# Nanobody variants against a Hyphomicrobiales helix-turn-helix transcriptional regulator

Target sequence: MVANSPEQHSESAPQRLDLDRLVADAQRASDFLKAISHKPRLIILCLLIEGEKTVVEIERRLRVPQPAVSQQLARLRLMKLVATRRVGKNIYYSLNRPEVRDIVVMLHRAFCKTVDQPDATDDPIGTS

Starting nanobody, numbered sequentially rather than by an antibody scheme: QVQLVETGGGLVQAGGSLRLSCAASGRTSLISAMAWFRQAPGTEREFVALISVLGRILYADSVKGRFVISRDNDKNMAYLQMNSLKSEDTAIYYCGAGDIRRRYEPYRAESYAYWGQGTQVTVSS

A model of the two together, with the target as the first chain:
Amino acid sequence: MVANSPEQHSESAPQRLDLDRLVADAQRASDFLKAISHKPRLIILCLLIEGEKTVVEIERRLRVPQPAVSQQLARLRLMKLVATRRVGKNIYYSLNRPEVRDIVVMLHRAFCKTVDQPDATDDPIGTS
Amino acid sequence: QVQLVETGGGLVQAGGSLRLSCAASGRTSLISAMAWFRQAPGTEREFVALISVLGRILYADSVKGRFVISRDNDKNMAYLQMNSLKSEDTAIYYCGAGDIRRRYEPYRAESYAYWGQGTQVTVSS
């Protein structure tokens, strides 16, 4: 929309429901929800809530083969739901988007118990 | 990016109780876990308790059964209920937080991304 030069703030918010913007916003939200609706990917996202992890650490927690974990992490990275950070020979995966963290926490509260049951002094998160 | 503020410290007699609160503000969606550490004079910061944003809880052996950590996700608050206090619990108590973009080691203070200024707890004998 291109304004002539009357009032640049011209119309009140209730009168200006831009259908194209609403549809585009809904499409982005839909794409995000589709990306996280896959059970193995959602579980990996839950594990990453507690901090960055390597593929080996994720494999250990899930007790599934590393190639399956790597494949899902590659998809999550392509969808921009996780990021990587290289430290020496290790590659760490993390959630670096606040909205991903918030929705996964909300889903966990609504539908899940803790993925890992806490054990005092059992396994510290991450090892150097 | 994330600010942490501790409250609830004070003077209490041995055997008594205190409740510490830690309020997080700023970019709180970066928080992976909240933890309490303490430091007595002449010592290094020592781990007390941790609660993750998914509810995973860890305690130091020295406080198990006496201290209870909890959190309120809606208010970005963590609480430390300290019961059966002993003189050796006298310390400055610090709230720390992990960042989802980094790893932290629960027992190692240097691995936490955010810290409050601390609150003094003094247990008189």
């Amino acid at each position: 929309m291109v304004a002539n030069s009357p009032e640049q703030h011209s119309e009140s918010a209730p009168q200006r429901l831009d259908l194209d913007r609403l549809v585009a916003d809904a499409q982005r939200a839909s794409d995000f929800l589709k990306a996280i609706s896959h059970k193995p990917r959602l579980i990996i996202l839950c594990l990453l809530i507690e901090g960055e992890k390597t593929v080996v650490e994720i494999e250990r927690r899930l007790r599934v083969p590393q190639p399956a974990v790597s494949q899902q992490l590659a998809r999550l990275r392509l969808m921009k739901l996780v990021a990587t950070r290289r430290v020496g020979k290790n590659i760490y995966y993390s959630l670096n988007r606040p909205e991903v963290r918030d929705i996964v926490v909300m889903l966990h509260r609504a539908f899940c118990k803790t993925v890992d049951q806490p054990d005092a002094t059992d396994d510290p998160i991450g090892t150097s | 990016q994330v600010q942490l503020v501790e409250t609830g410290g004070g003077l209490v007699q041995a055997g008594g109780s205190l409740r510490l609160s830690c309020a997080a503000s700023g970019r709180t969606s970066l928080i992976s876990a909240m933890a309490w550490f303490r430091q007595a004079p002449g010592t290094e910061r020592e781990f007390v308790a941790l609660i993750s944003v998914l509810g995973r809880i860890l305690y130091a052996d020295s406080v198990k059964g006496r201290f209870v950590i909890s959190r309120d996700n809606d208010k970005n608050m963590a609480y430390l209920q300290m019961n059966s206090l002993k003189s050796e619990d006298t310390a400055i108590y610090y709230c720390g937080a992990g960042d989802i973009r980094r790893r932290y080691e629960p027992y190692r203070a240097e691995s936490y991304a955010y810290w409050g200024q601390g609150t003094q707890v003094t247990v008189s004998s």

All structures and binding changes here are computational predictions, not experimental observations.

## CDR2 and the CDR3 arginines

In the L54R, R56K variant, the predicted interaction with the target is greatly weakened. In the binder's CDR2, Leu54 rests against target Ile49, Val105 and His108, while Arg56 forms a salt bridge with target Glu50. The variant cannot be placed reliably on the target. Lysine keeps the charge at 56, but arginine at 54 brings a charge to a largely nonpolar patch. Either edit could be responsible, and the starting design remains the parent sequence.

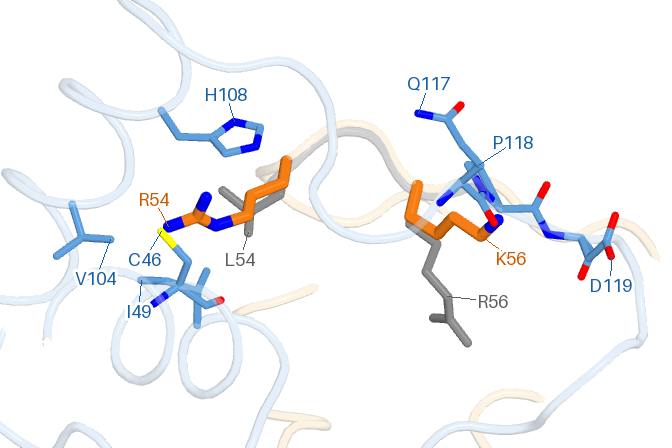
L54R and R56K laid onto the parent pose, with old side chains gray, new ones orange and target residues, including Ile49, Val104 and His108, blue. In every panel, a dashed line is a polar contact in that particular model; a bond that most other predictions lack is treated as absent in the text.

Entry note: the R103T, Y104E variant is predicted to bind far less tightly than the parent sequence. In the binder's CDR3, Arg103 lies against target Glu52 and Tyr92 and pairs with target Glu57, while Tyr104 grazes target Glu50. No dependable pose emerges. Threonine cannot supply the salt bridge, and glutamate may be repelled by this acidic surface. Both edits are dropped.

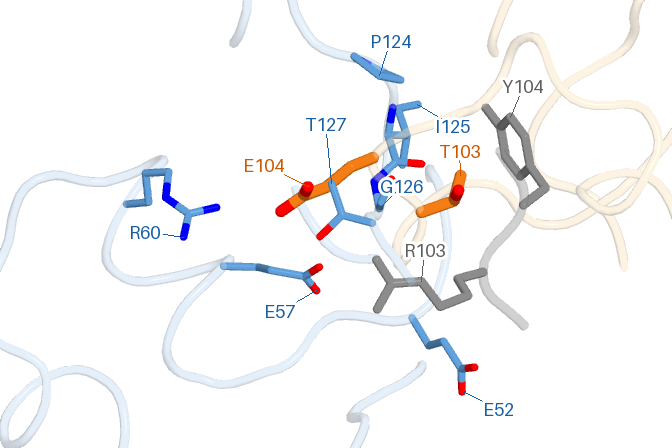
R103T and Y104E laid onto the parent pose, near target Glu52, Glu57 and Arg60.

Introducing R102Y is expected to lower binding. Binder Arg102 shares a backbone hydrogen bond with target Glu52 and leans on target Arg85 despite their like charges. Tyrosine keeps the hydrogen bond, but the pose shifts and the Arg85 contact disappears. That loss may outweigh the relief from repulsion, and the edit is not kept.

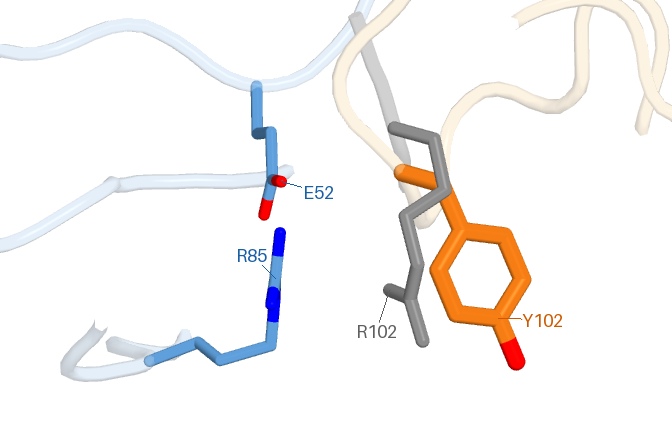
R102Y with target Glu52 and Arg85.

## CDR1 and the CDR3 contacts

In the S29W variant, the predicted interaction is strengthened. Binder Ser29, in CDR1, touches target Pro98 and hydrogen-bonds to target Asp102. Tryptophan gives up that bond but spreads across target Asn96, Arg97 and Pro98, keeping the backbone hydrogen bond to target Arg101. The pose adjusts, bringing binder Ile100 against target Ile49. The broader packing probably repays the lost bond, and S29W enters the parent sequence.

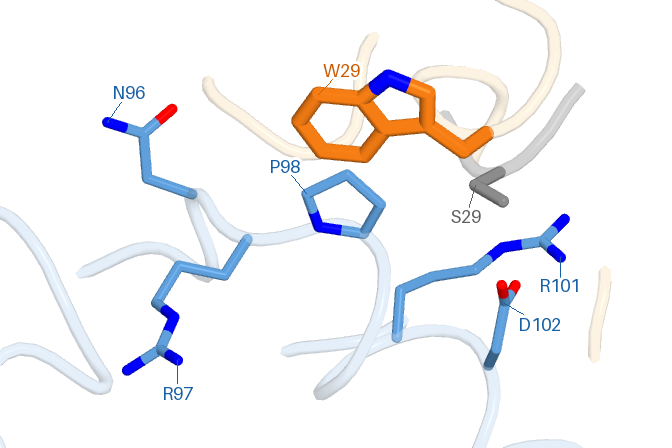
S29W with target Asn96, Arg97, Pro98, Arg101 and Asp102.

Entry note: the R56Q, I100F variant is modelled as binding less tightly than the parent sequence. Neutral Gln56 on the binder loses the salt bridge and only brushes target Glu50. In a shifted pose, binder Phe100 still meets target Leu95 and Arg101 and gains a backbone hydrogen bond with target Glu52, but loses target Ile49. Binder Tyr104 settles against Glu50, while binder Arg102 leaves target Arg85. The losses apparently outweigh the gains, and neither edit stays.

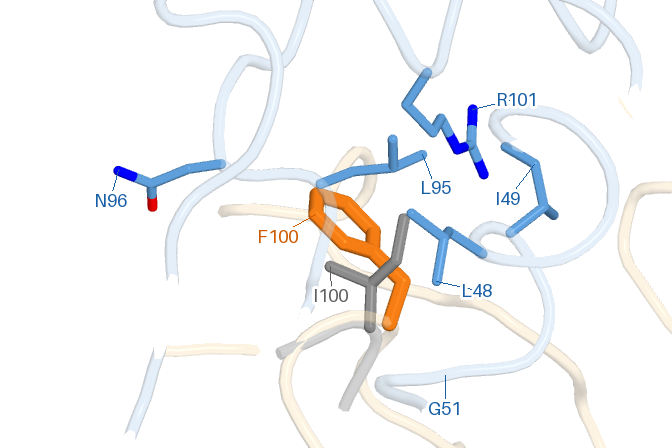
I100F with target Ile49, Leu95 and Arg101.

Introducing R102Y with E105Q is expected to lower binding sharply. Binder Tyr102 retains both the backbone bond to target Glu52 and the contact with target Arg85. Binder position 105 has no lasting contact as either residue. The pose moves, and binder Arg56 gains a salt bridge with target Asp122. These contacts do not explain the loss, and the pair is dropped.

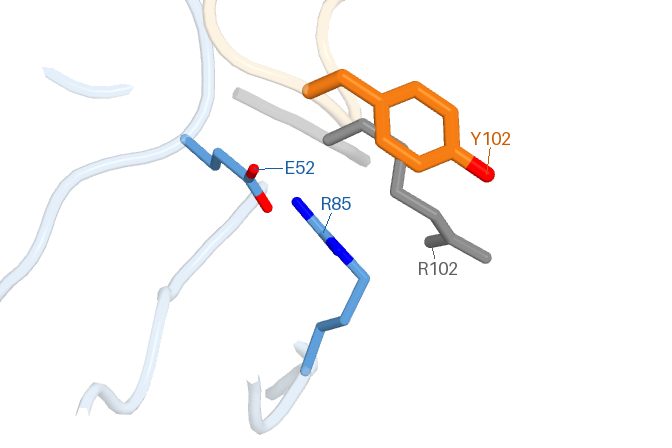
R102Y, from the variant with E105Q, beside target Glu52 and Arg85.

In the S52L, R103L variant, the computed interaction is greatly weakened. Binder Ser52 hydrogen-bonds to target Glu50, and binder Arg103 supplies the salt bridge to target Glu57. A leucine side chain can do neither job, which may be why no reliable pose is found. The separate costs are unknown, and the parent sequence stands.

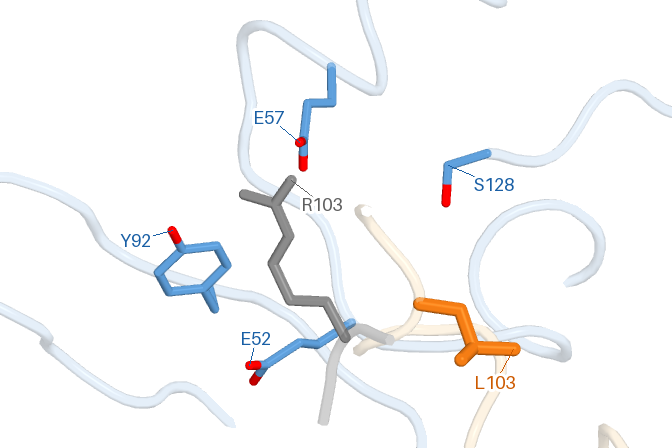
R103L laid onto the parent pose, near target Glu52, Glu57 and Tyr92.

Entry note: the W29S, G98M variant is predicted to bind less tightly than the parent sequence. Binder Ser29 regains its bond to target Asp102 but lacks tryptophan's contacts with target Asn96, Arg97 and Arg101. Binder position 98 makes no steady contact before or after. Elsewhere, the binder gains a salt bridge from its Asp74 to target Arg109 and a contact from its Tyr104 to target Glu50, while its Ile100 and Arg102 lose packing against target Ile49 and Arg85, respectively. Removing tryptophan plausibly contributes, although Met98 is not tested alone. Both edits are discarded.

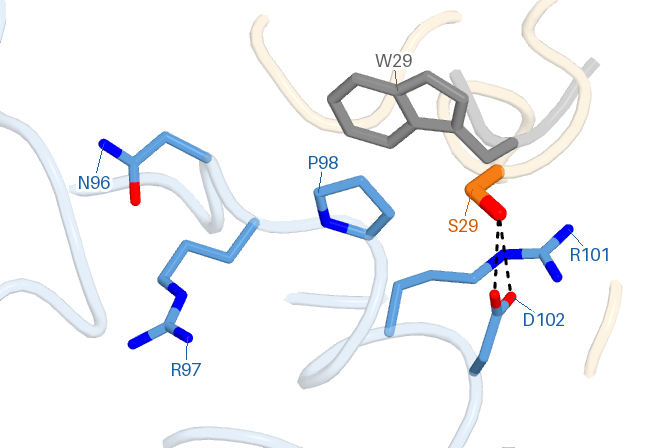
W29S with target Asn96, Arg97, Pro98 and Asp102.

## Along the CDR3 loop

Introducing D99S is expected to lower binding sharply. Binder Asp99 has no persistent target contact, yet the serine variant has no trustworthy pose. Direct contacts cannot explain this; the aspartate may help hold CDR3 in shape. Asp99 stays.

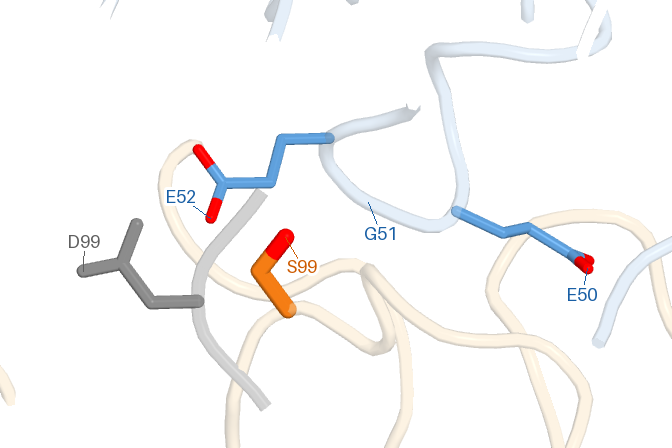
D99S laid onto the parent pose, near target Glu50, Gly51 and Glu52.

In the Y104G variant, the predicted interaction is much weaker. Binder Tyr104 only skims target Glu50, but with glycine the binder's placement becomes uncertain. So light a contact hardly accounts for the loss. Removing the ring and freeing the backbone may loosen the loop, and Tyr104 is retained.

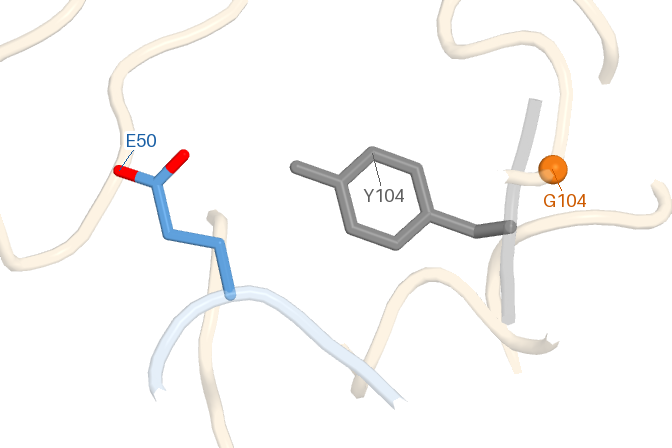
Y104G laid onto the parent pose, beside target Glu50.

Entry note: the I100G, R101S variant is computed to bind far less tightly than the parent sequence. Binder Ile100 nestles against target Ile49, Leu95 and Arg101, whereas the binder's own Arg101 lightly touches target Glu52, Arg85, Ser94 and Leu95. Glycine removes a hydrophobic anchor and serine removes a charge. No convincing pose results, and neither edit is kept.

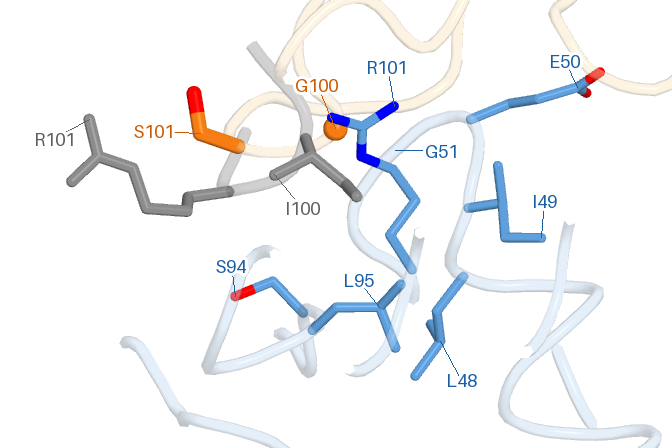
I100G and R101S with target Ile49, Ser94, Leu95 and Arg101.

Introducing R101S alone is expected to lower binding sharply. The pose is again unresolved, so this edit could suffice for the previous loss, leaving the cost of I100G unknown. Since binder Arg101 makes only glancing contacts, its length or charge may matter for organizing the loop. It stays in the parent sequence.

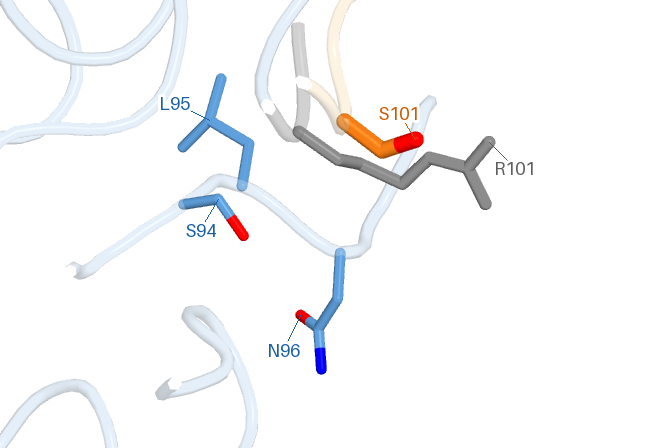
R101S with target Ser94, Leu95 and Asn96.

## Positions across the three loops

In the W29I variant, the modelled interaction is greatly weakened. Binder Trp29 covers target Asn96, Arg97 and Pro98, whereas the isoleucine variant finds no clear pose. Hydrophobicity alone seems insufficient: branched isoleucine offers neither tryptophan's broad face nor serine's hydroxyl. Trp29 is retained.

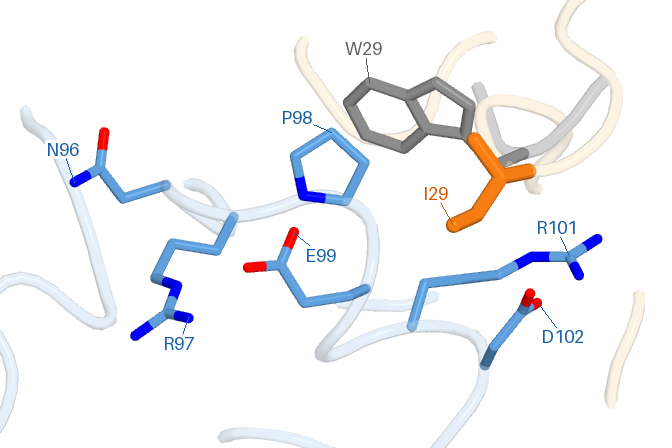
W29I with target Asn96, Arg97, Pro98 and Arg101.

Entry note: the S52D, P106V variant is predicted to bind far less tightly than the parent sequence. Aspartate puts a negative charge where binder Ser52 hydrogen-bonds to target Glu50, which suggests repulsion. Binder Pro106 has no steady contact but may stiffen CDR3. The variant cannot be positioned reliably, and both edits are dropped with their effects unseparated.

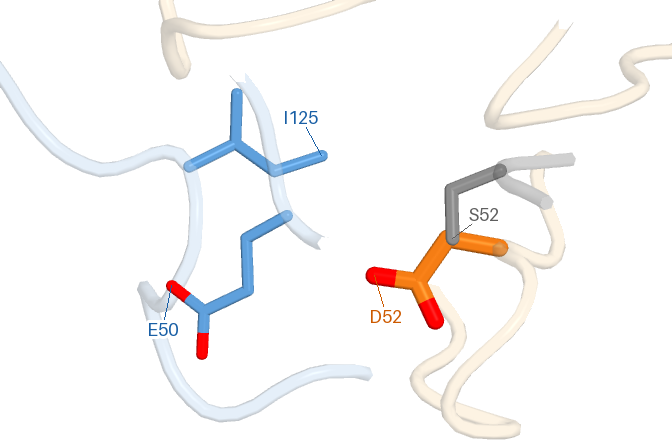
S52D with target Glu50 and Ile125.

Introducing G98L with R102Y is expected to raise binding greatly. Binder Tyr102 keeps the backbone bond with target Glu52 and lies against target Arg85 without arginine's repulsion. Binder Leu98, like the glycine before it, has no steady target contact. Binder Arg103 gains a hydrogen bond to the Glu52 backbone and binder Tyr104 closes onto target Glu50, while binder Leu54 loses target Val105.

R102Y fares worse alone in the starting design, and with E105Q even when the Arg85 contact survives, so charge relief is not a sufficient explanation. Leu98 may shape the loop to suit tyrosine, but it is never tested alone, so the credit belongs to the pair. Both edits are kept.

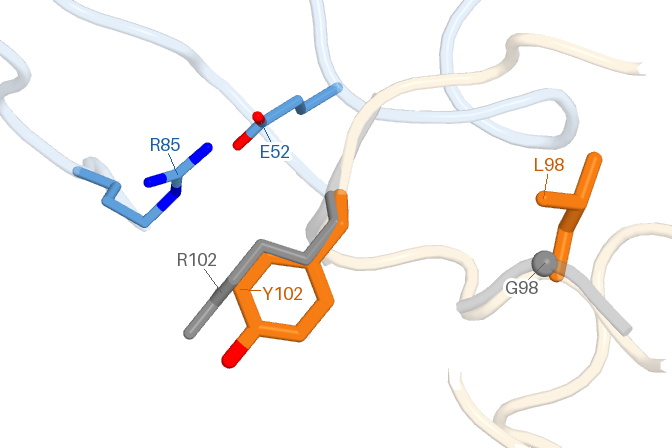
G98L and R102Y with target Glu52 and Arg85.

## The whole interface

The best design carries S29W, G98L and R102Y. It is predicted to bind far better than the start, with a confidently modelled interface.

Final sequence: QVQLVETGGGLVQAGGSLRLSCAASGRTWLISAMAWFRQAPGTEREFVALISVLGRILYADSVKGRFVISRDNDKNMAYLQMNSLKSEDTAIYYCGALDIRYRYEPYRAESYAYWGQGTQVTVSS

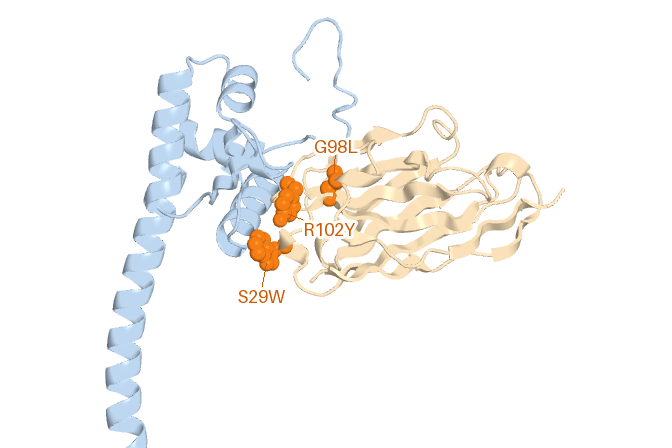
The final complex, with the target pale blue, the binder pale orange and the side chains from S29W, G98L and R102Y as orange spheres.

The predictions favor a broad aromatic side chain at binder position 29, covering target Asn96 to Pro98, and aliphatic ones at 54 and 100, around target Ile49. The target's acidic surface suits hydrogen-bond donors and positive charges: binder Ser52 and Arg56 for Glu50, and binder Arg103 for Glu57. Tyrosine at binder position 102, facing target Arg85, is favored only in the variant that also carries Leu98.

The predictions also favor keeping binder Asp99, Arg101 and Tyr104, whose individual replacement is costly despite little direct contact. Isoleucine at 29 is disfavored. On the less certain evidence of paired edits, so are charge in the nonpolar patch, acidic residues near target Glu50 and loss of the salt bridges to target Glu50 and Glu57.